A phenylalanine sits on a loop of the target, a DUF192 domain-containing protein from Pseudomonas, with valines and a tryptophan close by in the chain. A 63-residue minibinder lies against this stretch, and each mutant below is made from the best design so far, called the baseline. Structures and effects on binding alike come from a model's predictions, and none is measured.

The target sequence is MLNRCLPALLLGSVLTAPAHSADCRLSFQNGATLDLPVATTEAAQAQGLTGRADPGRGMLFLWTTPAVRFVWMKNTPALLEAAWIGADGVIQSVQELEPHTTTKHSSLRPALAIIEVPRGQFANLGIERGSTITGSTCFNL

The starting binder is MSPEERRNLRKFKRAFAEAAREAGHDPEEFSGEAVLALFERYKDLSEEEQVEVLRREFKKILH

Predicted complex (target, then binder):
């Protein structure tokens, strides 16, 4: 008699799956995590964090093919730092980015991605050159 | 660095500056380390080939 009181409405419940987020969650070998908006189009990458005094959580810039990359802080007022990610998931370098500068910051080696976050956040998370990404929701290692 | 490699680096720096200016960038805004990294990647190409690959690389400068 248990079936009379519980209609199988679980199939009728439309939980819209969250849209595929423009966010990427990164997990590091040391247990740290980052969950960031991700820029994958040329337009989004060209825009980046331009004009934002408050960068929020920051941004992940992601490409499909590793290459030597360059970024700058033209018209970018936020106080940021950046970490370049190799195709092997290893942080190649961490660089401080000075607001409103046109210096071309380079990956120096082919990079798959760059993380940009508010200055000081990498130290708080224990992320440095040689830190290893062990999981990602937006690219394969 | 050998004298030959120094000469090749000077030639590469010339190709680099040409490609950067064509893309609308000041060559002096690039660090010496970045120029050396691209030299190590492309040093076996001819000077003409170096300009061409650098033109492609400079189309990828994004914010």
């Amino acid at each position: 008699m248990l079936n009379r009181c519980l209609p199988a409405l679980l199939l009728g419940s439309v939980l819209t799956a969250p849209a595929h987020s423009a966010d990427c969650r990164l997990s590091f070998q040391n247990g740290a995590t980052l969950d960031l908006p991700v820029a994958t189009t040329e337009a989004a990458q060209a825009q980046g964090l331009t004009g934002r005094a408050d960068p929020g959580r920051g941004m992940l810039f992601l490409w499909t093919t590793p290459a030597v990359r360059f970024v700058w802080m033209k018209n970018t007022p936020a106080l940021l730092e950046a970490a370049w990610i190799g195709a092997d998931g290893v942080i190649q370098s961490v660089q401080e980015l000075e607001p409103h500068t046109t210096t071309k910051h380079s990956s120096l080696r082919p990079a798959l991605a760059i993380i940009e976050v508010p200055r000081g956040q990498f130290a708080n998370l224990g992320i440095e050159r040689g830190s290893t990404i062990t999981g990602s929701t937006c690219f394969n290692l | 660095m050998s004298p030959e490699e120094r000469r090749n680096l000077r030639k590469f720096k010339r190709a680099f500056a040409e490609a950067a200016r064509e893309a609308g960038h000041d060559p002096e805004e690039f660090s010496g380390e970045a120029v050396l990294a691209l030299f190590e990647r492309y040093k076996d190409l001819s000077e003409e080939e170096q300009v061409e690959v650098l033109r492609r690389e400079f189309k990828k400068i994004l914010h």

At the start, binder Phe30 and Ile61 lie against that phenylalanine, target Phe70, and against target Lys104, which forms a salt bridge with binder Glu29. Near the binder's C-terminus, Leu62 pairs its backbone with that of target Phe70.

The first mutant is R41M, on the binder's second helix, where the arginine rests against target Pro110. Its predicted effect on binding, judged against the baseline, is an improvement. The methionine meets target Ala67 and Val68 instead, and binder Ala37 also reaches Val68. A side chain less bulky than arginine may let the helix settle onto this nonpolar patch. R41M is carried forward.

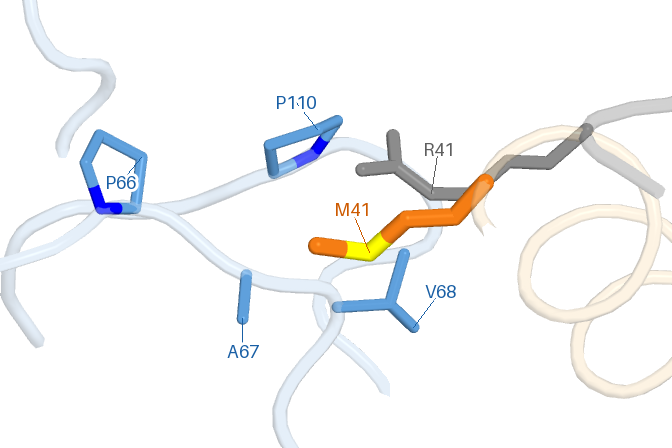
R41M is shown with the old side chain gray, the new one orange, and target Pro66, Ala67, Val68 and Pro110 blue. Each close-up shows one of several predicted models, with close polar atoms joined by dashes; a bond that most other predictions lack is treated as absent in the text.

F30I+A37L+L38M exchanges nonpolar residues for others. Binder Phe30 touches target Phe70 and Lys104 from a loop, while on the second helix Ala37 touches target Val68 and Leu108, and Leu38 touches target Val68 and Phe70. This mutant is predicted to be a far worse binder and is dropped. The model cannot place it reliably, so there are no new contacts to read, and no single substitution can be blamed.

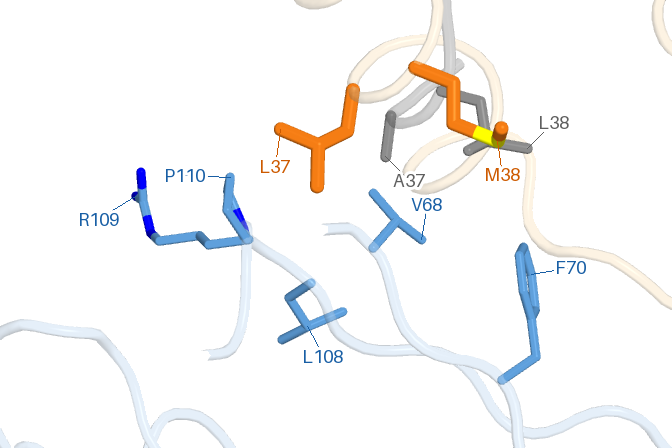
A37L+L38M is shown beside target Val68, Phe70 and Leu108.

F30L+E57A+H63D changes the same phenylalanine, along with third-helix Glu57, which grazes target Arg69, and terminal His63, which contacts target Leu49 and Thr76 and hydrogen-bonds to target Glu116. Relative to the baseline, the computed interaction is far weaker, and the mutant is discarded. Its position on the target is uncertain. Losing the phenyl ring could matter, as could bringing an aspartate near the target's glutamate.

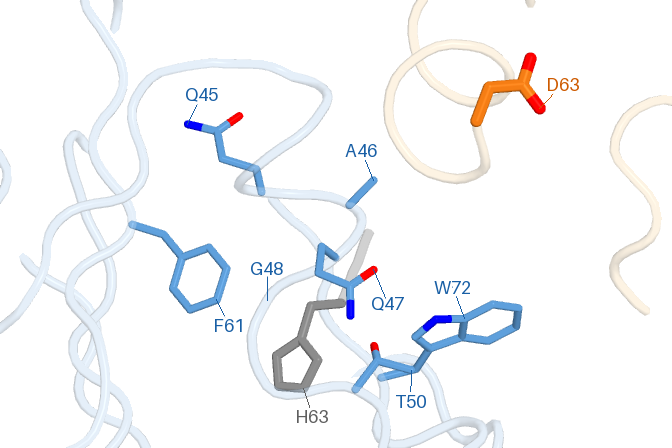
H63D, laid onto the earlier design's pose, appears near target Gln45, Thr50 and Trp72.

In A34S+I61Y, second-helix Ala34 starts against target Phe70, and Ile61 in the binder's tail only brushes target Gln45 and Ala46 in this baseline. The pair is expected to make the design bind far worse and is not kept. No dependable arrangement emerges. A hydroxyl beside the target's ring or extra bulk in the tail may be responsible.

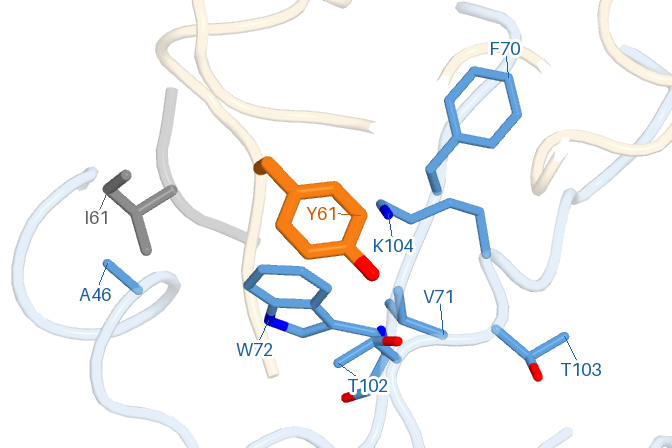
I61Y, laid onto the earlier design's pose, appears with target Phe70, Trp72 and Lys104.

H63R alone replaces the histidine that contacts target Leu49, Thr76 and Glu116. The modelled effect on binding is a reduction, so the baseline stands. Arginine might seem a natural partner for the glutamate, but the model finds no trustworthy placement. Its length may be hard to accommodate here.

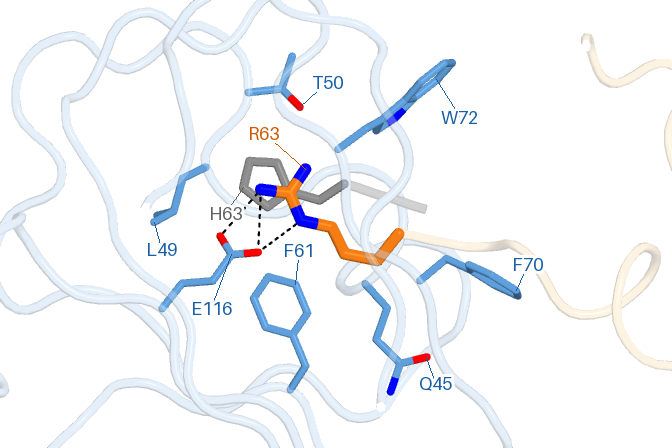
H63R is shown among target Leu49, Thr50, Trp72 and Glu116.

S31T+L38A+L62I alters binder Ser31, a loop residue that skims target Leu108; Leu38, which lies on target Val68 and Phe70; and Leu62, now only loosely touching target Ala46, Phe70, Val71 and Trp72. The prediction is a better binder, and all three substitutions join the baseline.

Binder Ile62 nestles among target Gln45, Phe61, Trp63 and Val71, and its backbone hydrogen-bonds with those of target Phe70 and Trp72. Binder Thr31 and Ala38 make only glancing contact. Elsewhere, binder Phe16 and Phe58 reach target Phe70, and binder His25 hydrogen-bonds to target Lys104. Beta-branched residues such as isoleucine favor an extended backbone, which plausibly helps the tail pair with the target, though L62I is not tested alone.

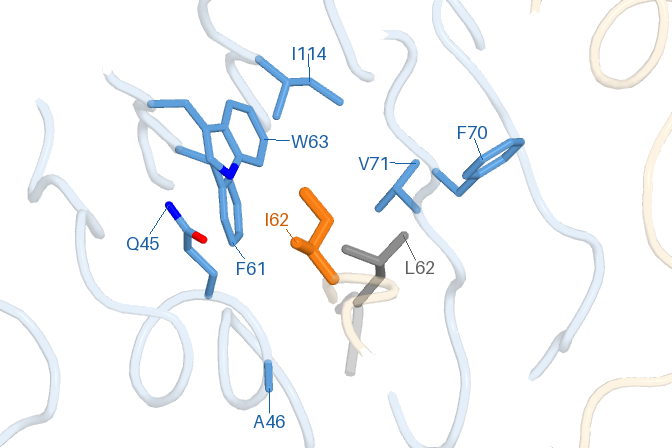
L62I is shown with target Gln45, Phe61, Trp63, Phe70 and Val71.

F58R replaces a third-helix ring that leans on target Phe70. Compared with the baseline, the predicted interaction is much weaker, so the phenylalanine stays. Arginine still reaches the same ring, but binder Ala37 loses target Val68 and binder Ile61 loses target Val71. A charge in this nonpolar cluster probably unsettles its neighbors, even though the direct contact survives.

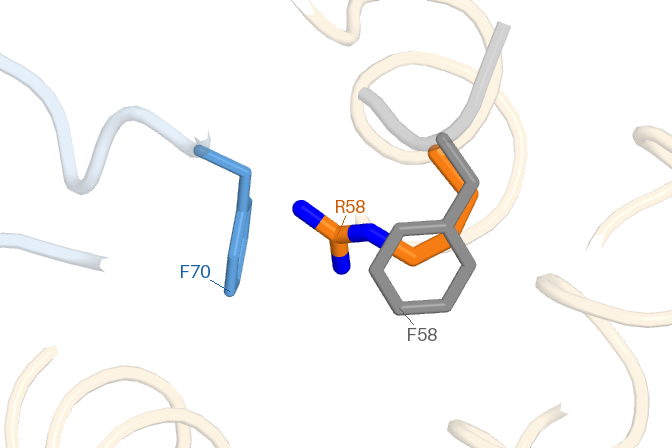
F58R is shown next to target Phe70.

F30I now comes alone, changing the loop residue that touches target Phe70 and Lys104. It is predicted to make the design bind far worse and is rejected. The complex is no longer modelled with confidence. Isoleucine is also hydrophobic, so the position seems to need the size or flat face of a ring, which could account for the earlier mutants at this position too.

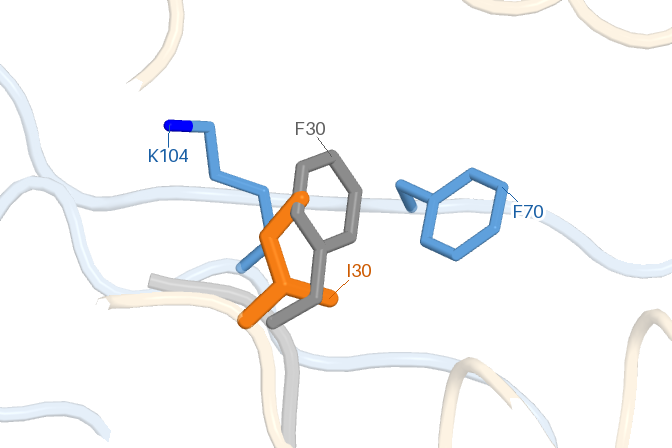
F30I, laid onto the earlier design's pose, appears with target Phe70 and Lys104.

E52R reverses a charge on the third helix, at a residue with no lasting target contact. The computed effect on binding is an improvement, and E52R is carried forward. The arginine has no steady contact either, but binder Lys60 gains a salt bridge with target Glu42, while binder Phe16 leaves target Phe70. An indirect electrostatic effect is possible, although contacts at the substituted position do not explain the gain.

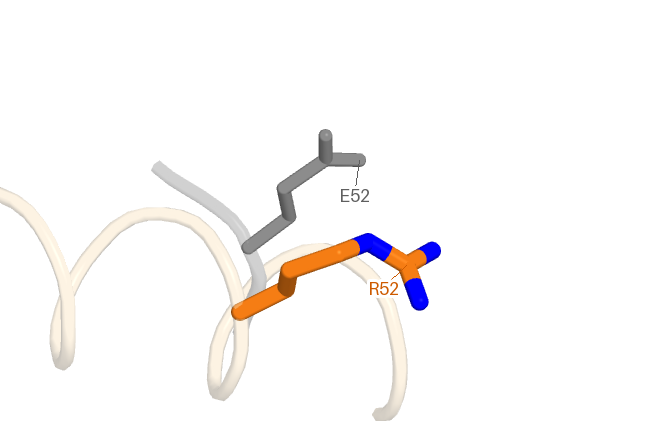
E52R is shown with no target residue close enough to be drawn.

E33I+M41E changes the second helix, where Glu33 touches target Leu108 and Met41 touches target Ala67 and Val68. By the model's estimate this is a better binder, and it becomes the baseline. The isoleucine covers target Ser107 and Leu108, and the new glutamate keeps target Val68. In the tail, Ile62 adds target Ile114 and His63 hydrogen-bonds to target Thr50. A nonpolar partner probably suits the target's leucine, but the two substitutions cannot be separated.

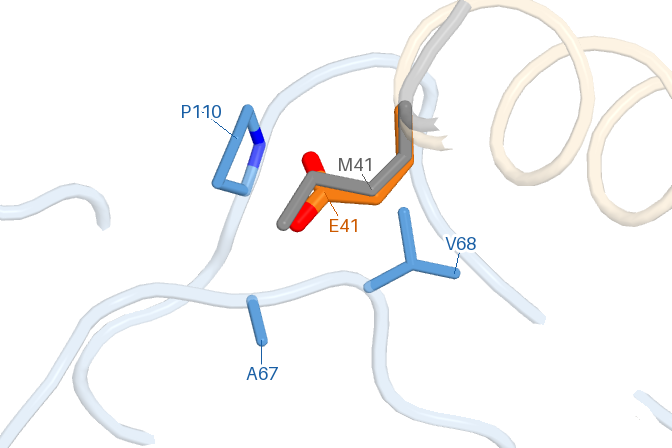
M41E is shown beside target Ala67, Val68 and Pro110.

H25W+I62L+H63V involves binder His25, a loop residue that touches target Trp72 and hydrogen-bonds to target Lys104, and Ile62 in its largely nonpolar pocket. Binder His63 by now hydrogen-bonds to target Thr50 and Trp72 and to the backbone of target Ala46 and Lys74. Relative to the baseline, which stays, the modelled interaction is far weaker.

The leucine keeps the pocket contacts, but the tryptophan loses the hydrogen bond to target Lys104. The valine bonds only through its backbone, to target Gln45, and binder Glu29 no longer rests on target Thr102. Lost polar contacts are a plausible cause.

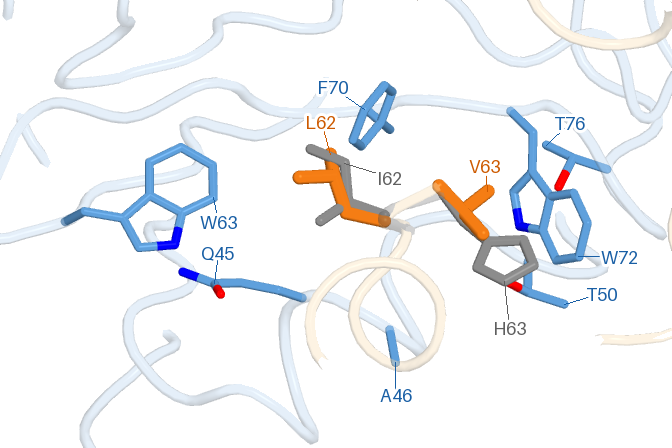
I62L+H63V is shown with target Gln45, Thr50, Trp63, Trp72 and Thr76.

H25F+H63D replaces both histidines, with those same contacts, and leaves binder Ile62 in place. The design is expected to bind far worse, and neither substitution is kept. The phenylalanine touches target Trp72 and Lys104 without a hydrogen bond. The aspartate still bonds to target Thr50 and Trp72 but gives up the histidine's bonds to the target backbone, and binder Ile62 loses target Gln45 and Ile114. An added negative charge may shift the tail, though position 25 could share the blame.

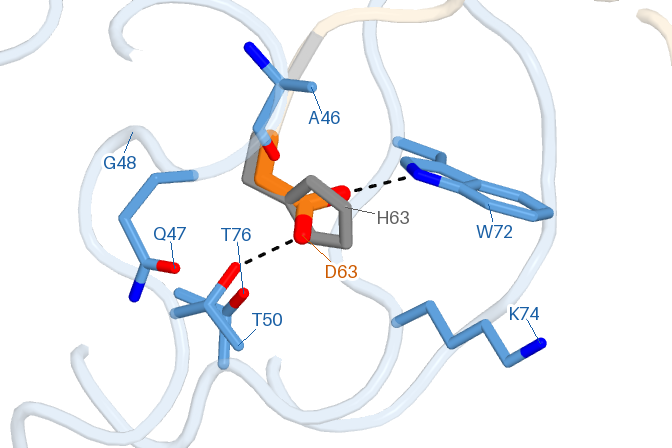
H63D is shown among target Ala46, Thr50, Trp72 and Lys74.

H25Y+G32P+I62Y changes the histidine beside target Trp72 and Lys104, a second-helix glycine without steady target contact, and the pocket isoleucine. The predicted effect on binding is a reduction, and the baseline holds. Binder Tyr25 lacks the histidine's hydrogen bond. Binder Tyr62 keeps the backbone pairing and reaches target Arg69, but loses target Phe61, Val71 and Ile114, suggesting that it is too large for the pocket. The proline makes no steady contact, and its share is unknown.

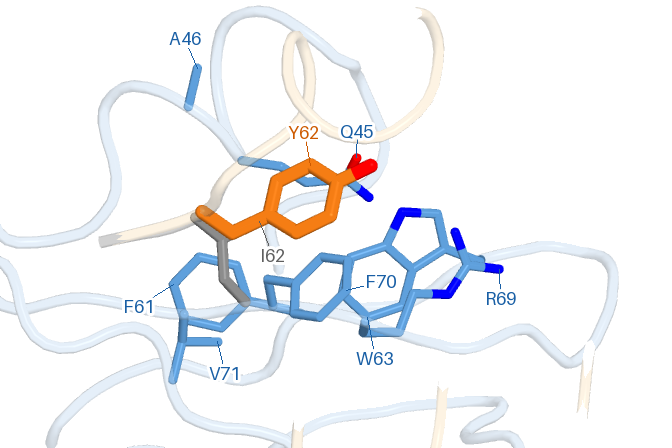
I62Y is shown with target Gln45, Phe61, Trp63, Arg69 and Val71.

R56E reverses a third-helix charge that has no persistent contact with the target. The model rates it a roughly neutral change, and it is not adopted. The glutamate also stays clear of the target, which probably explains why it matters so little.

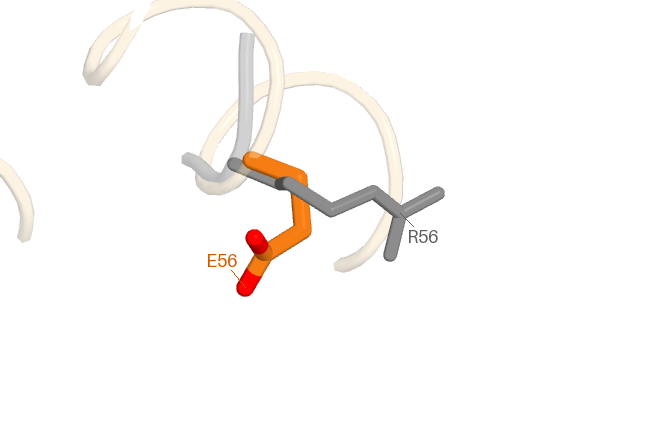
R56E is shown without target residues, as none lies close enough.

I33T+I61V+I62A shrinks three binder isoleucines. Ile33 lies on target Ser107 and Leu108, Ile61 on target Phe70, Val71, Trp72 and Lys104, and Ile62 in the pocket. Against the baseline, the computed interaction is much weaker, so all three stay. The threonine and valine retain their partners, whereas the alanine keeps its backbone bonds but, of the pocket residues, touches only target Phe61. The emptied pocket is the likeliest cause, although it is not isolated.

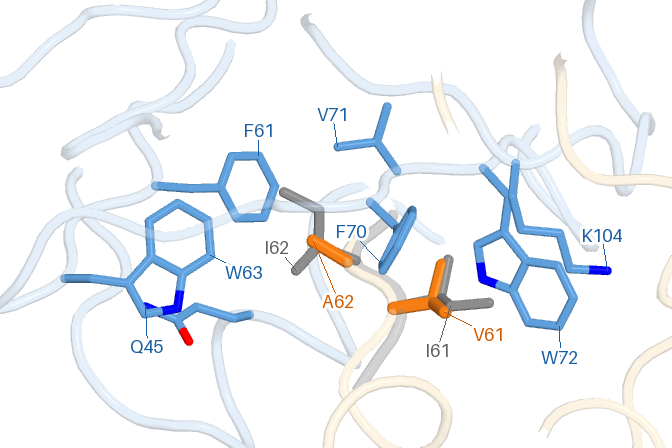
I61V+I62A is shown with target Phe61, Trp63, Phe70, Val71 and Trp72.

E29L+F30L alters neighbors in a binder loop. Glu29 hydrogen-bonds to target Thr102 and holds target Lys104 by both backbone and salt bridge, while Phe30 lies against target Phe70 and Lys104. The pair is predicted to make the design bind far worse and is dropped. No reliable complex results. Leucine supplies neither charge nor ring, but since changing Phe30 alone can be this costly, the glutamate's worth remains uncertain.

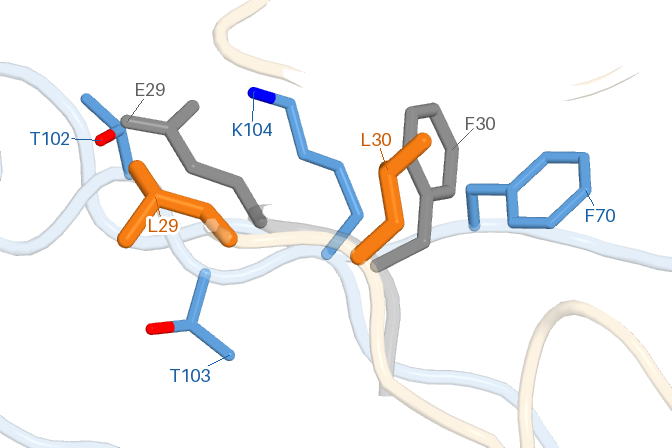
E29L+F30L, laid onto the earlier design's pose, appears with target Phe70, Thr102 and Lys104.

I33N+F58L replaces the isoleucine on target Ser107 and Leu108 and the ring on target Phe70. Judged against the baseline, the modelled effect is a large reduction in binding, and the mutant is set aside. The asparagine keeps only target Leu108, the leucine still meets target Phe70, and binder His63 stops resting on target Lys74. Binder Phe16 and Glu41 gain contacts, but these apparently cannot offset a polar residue at 33, a missing ring at 58, or both.

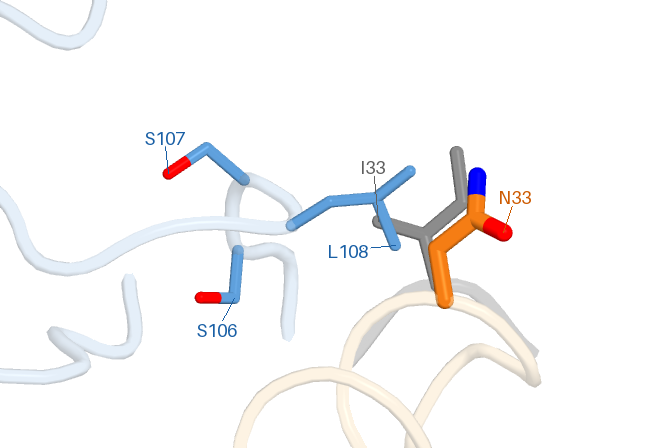
I33N is shown beside target Ser106, Ser107 and Leu108.

A34L enlarges the second-helix alanine that sits against target Phe70. The prediction is a far worse binder, so alanine is retained. The model cannot settle on a placement for this mutant. There is probably room for little more than a methyl group between the helix and the target's ring.

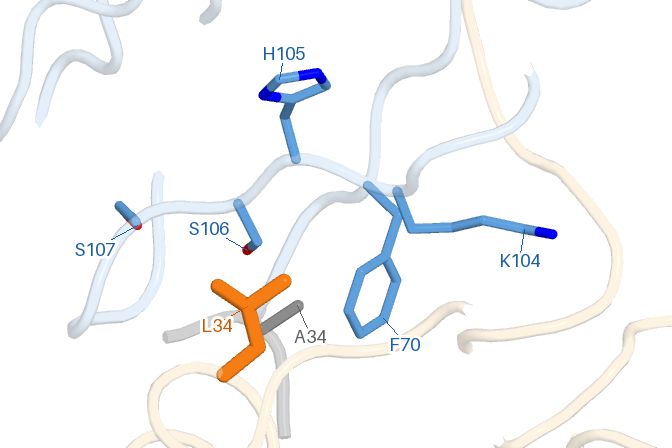
A34L is shown with target Phe70, Lys104, His105 and Ser106.

L36M+E57L+H63S changes second-helix Leu36, which grazes target Leu108; third-helix Glu57, now without steady contact; and His63, hydrogen-bonded to target Ala46, Thr50, Trp72 and Lys74. Together the substitutions are expected to make the design bind better, and all are kept.

The new leucine lies on target Val68 and Phe70. Binder Phe16 returns to Phe70, and binder Tyr42 reaches Val68 as binder Ala37 leaves it. The serine preserves hydrogen bonds to target Thr50 and Trp72 and pairs its backbone with target Gln45, while the methionine stays peripheral. Wider nonpolar cover and a compact polar terminus may both contribute.

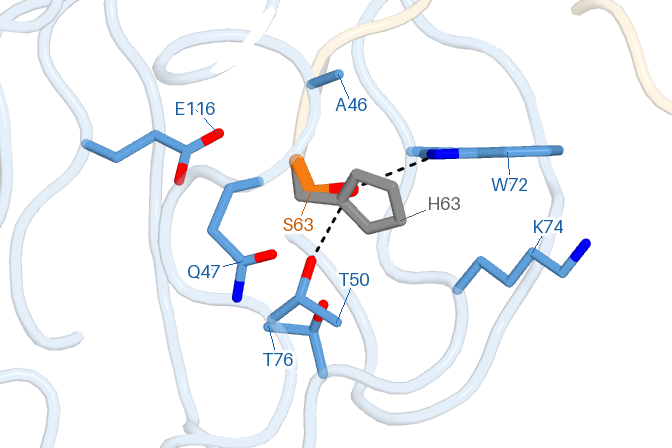
H63S is shown among target Ala46, Thr50, Trp72 and Lys74.

This mutant is the best design overall, with a confidently modelled interface and far better predicted binding than the start. It carries S31T+E33I+L36M+L38A+R41E+E52R+E57L+L62I+H63S.

Its sequence is MSPEERRNLRKFKRAFAEAAREAGHDPEEFTGIAVMAAFEEYKDLSEEEQVRVLRRLFKKIIS

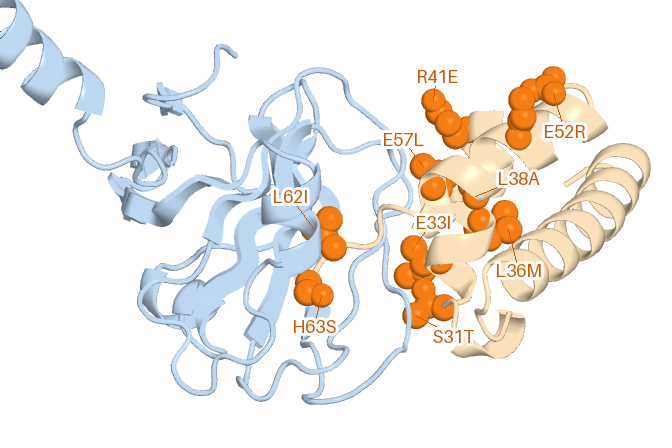
The whole final complex is shown with the target pale blue, the binder pale orange, and side chains that differ from the start as orange spheres.

The predictions favor a binder that surrounds target Phe70 with closely fitted nonpolar side chains. The firmest evidence, from single substitutions, supports phenylalanine at binder positions 30 and 58 and a small alanine at 34. Binder Phe16, Leu57 and Ile61 complete the cluster, with Ile33 on a nearby target loop. Binder His25 and Glu29 engage target Lys104, though they are only ever changed alongside other residues.

In the tail, the predictions favor backbone pairing with target Phe70 and Trp72, an isoleucine at 62 to fill the pocket lined by target Phe61, Trp63, Val71 and Ile114, and a hydrogen-bonding serine or histidine at 63 for target Thr50 and Trp72. Away from the interface, they prefer arginine to glutamate at 52, for unclear reasons. They disfavor an aliphatic residue at 30, bulk at 34, and arginine at 41, 58 or 63. On the weaker evidence of combined substitutions, they also disfavor alanine or tyrosine at 62, aspartate or valine at 63, small polar residues at 33, and larger rings at 25.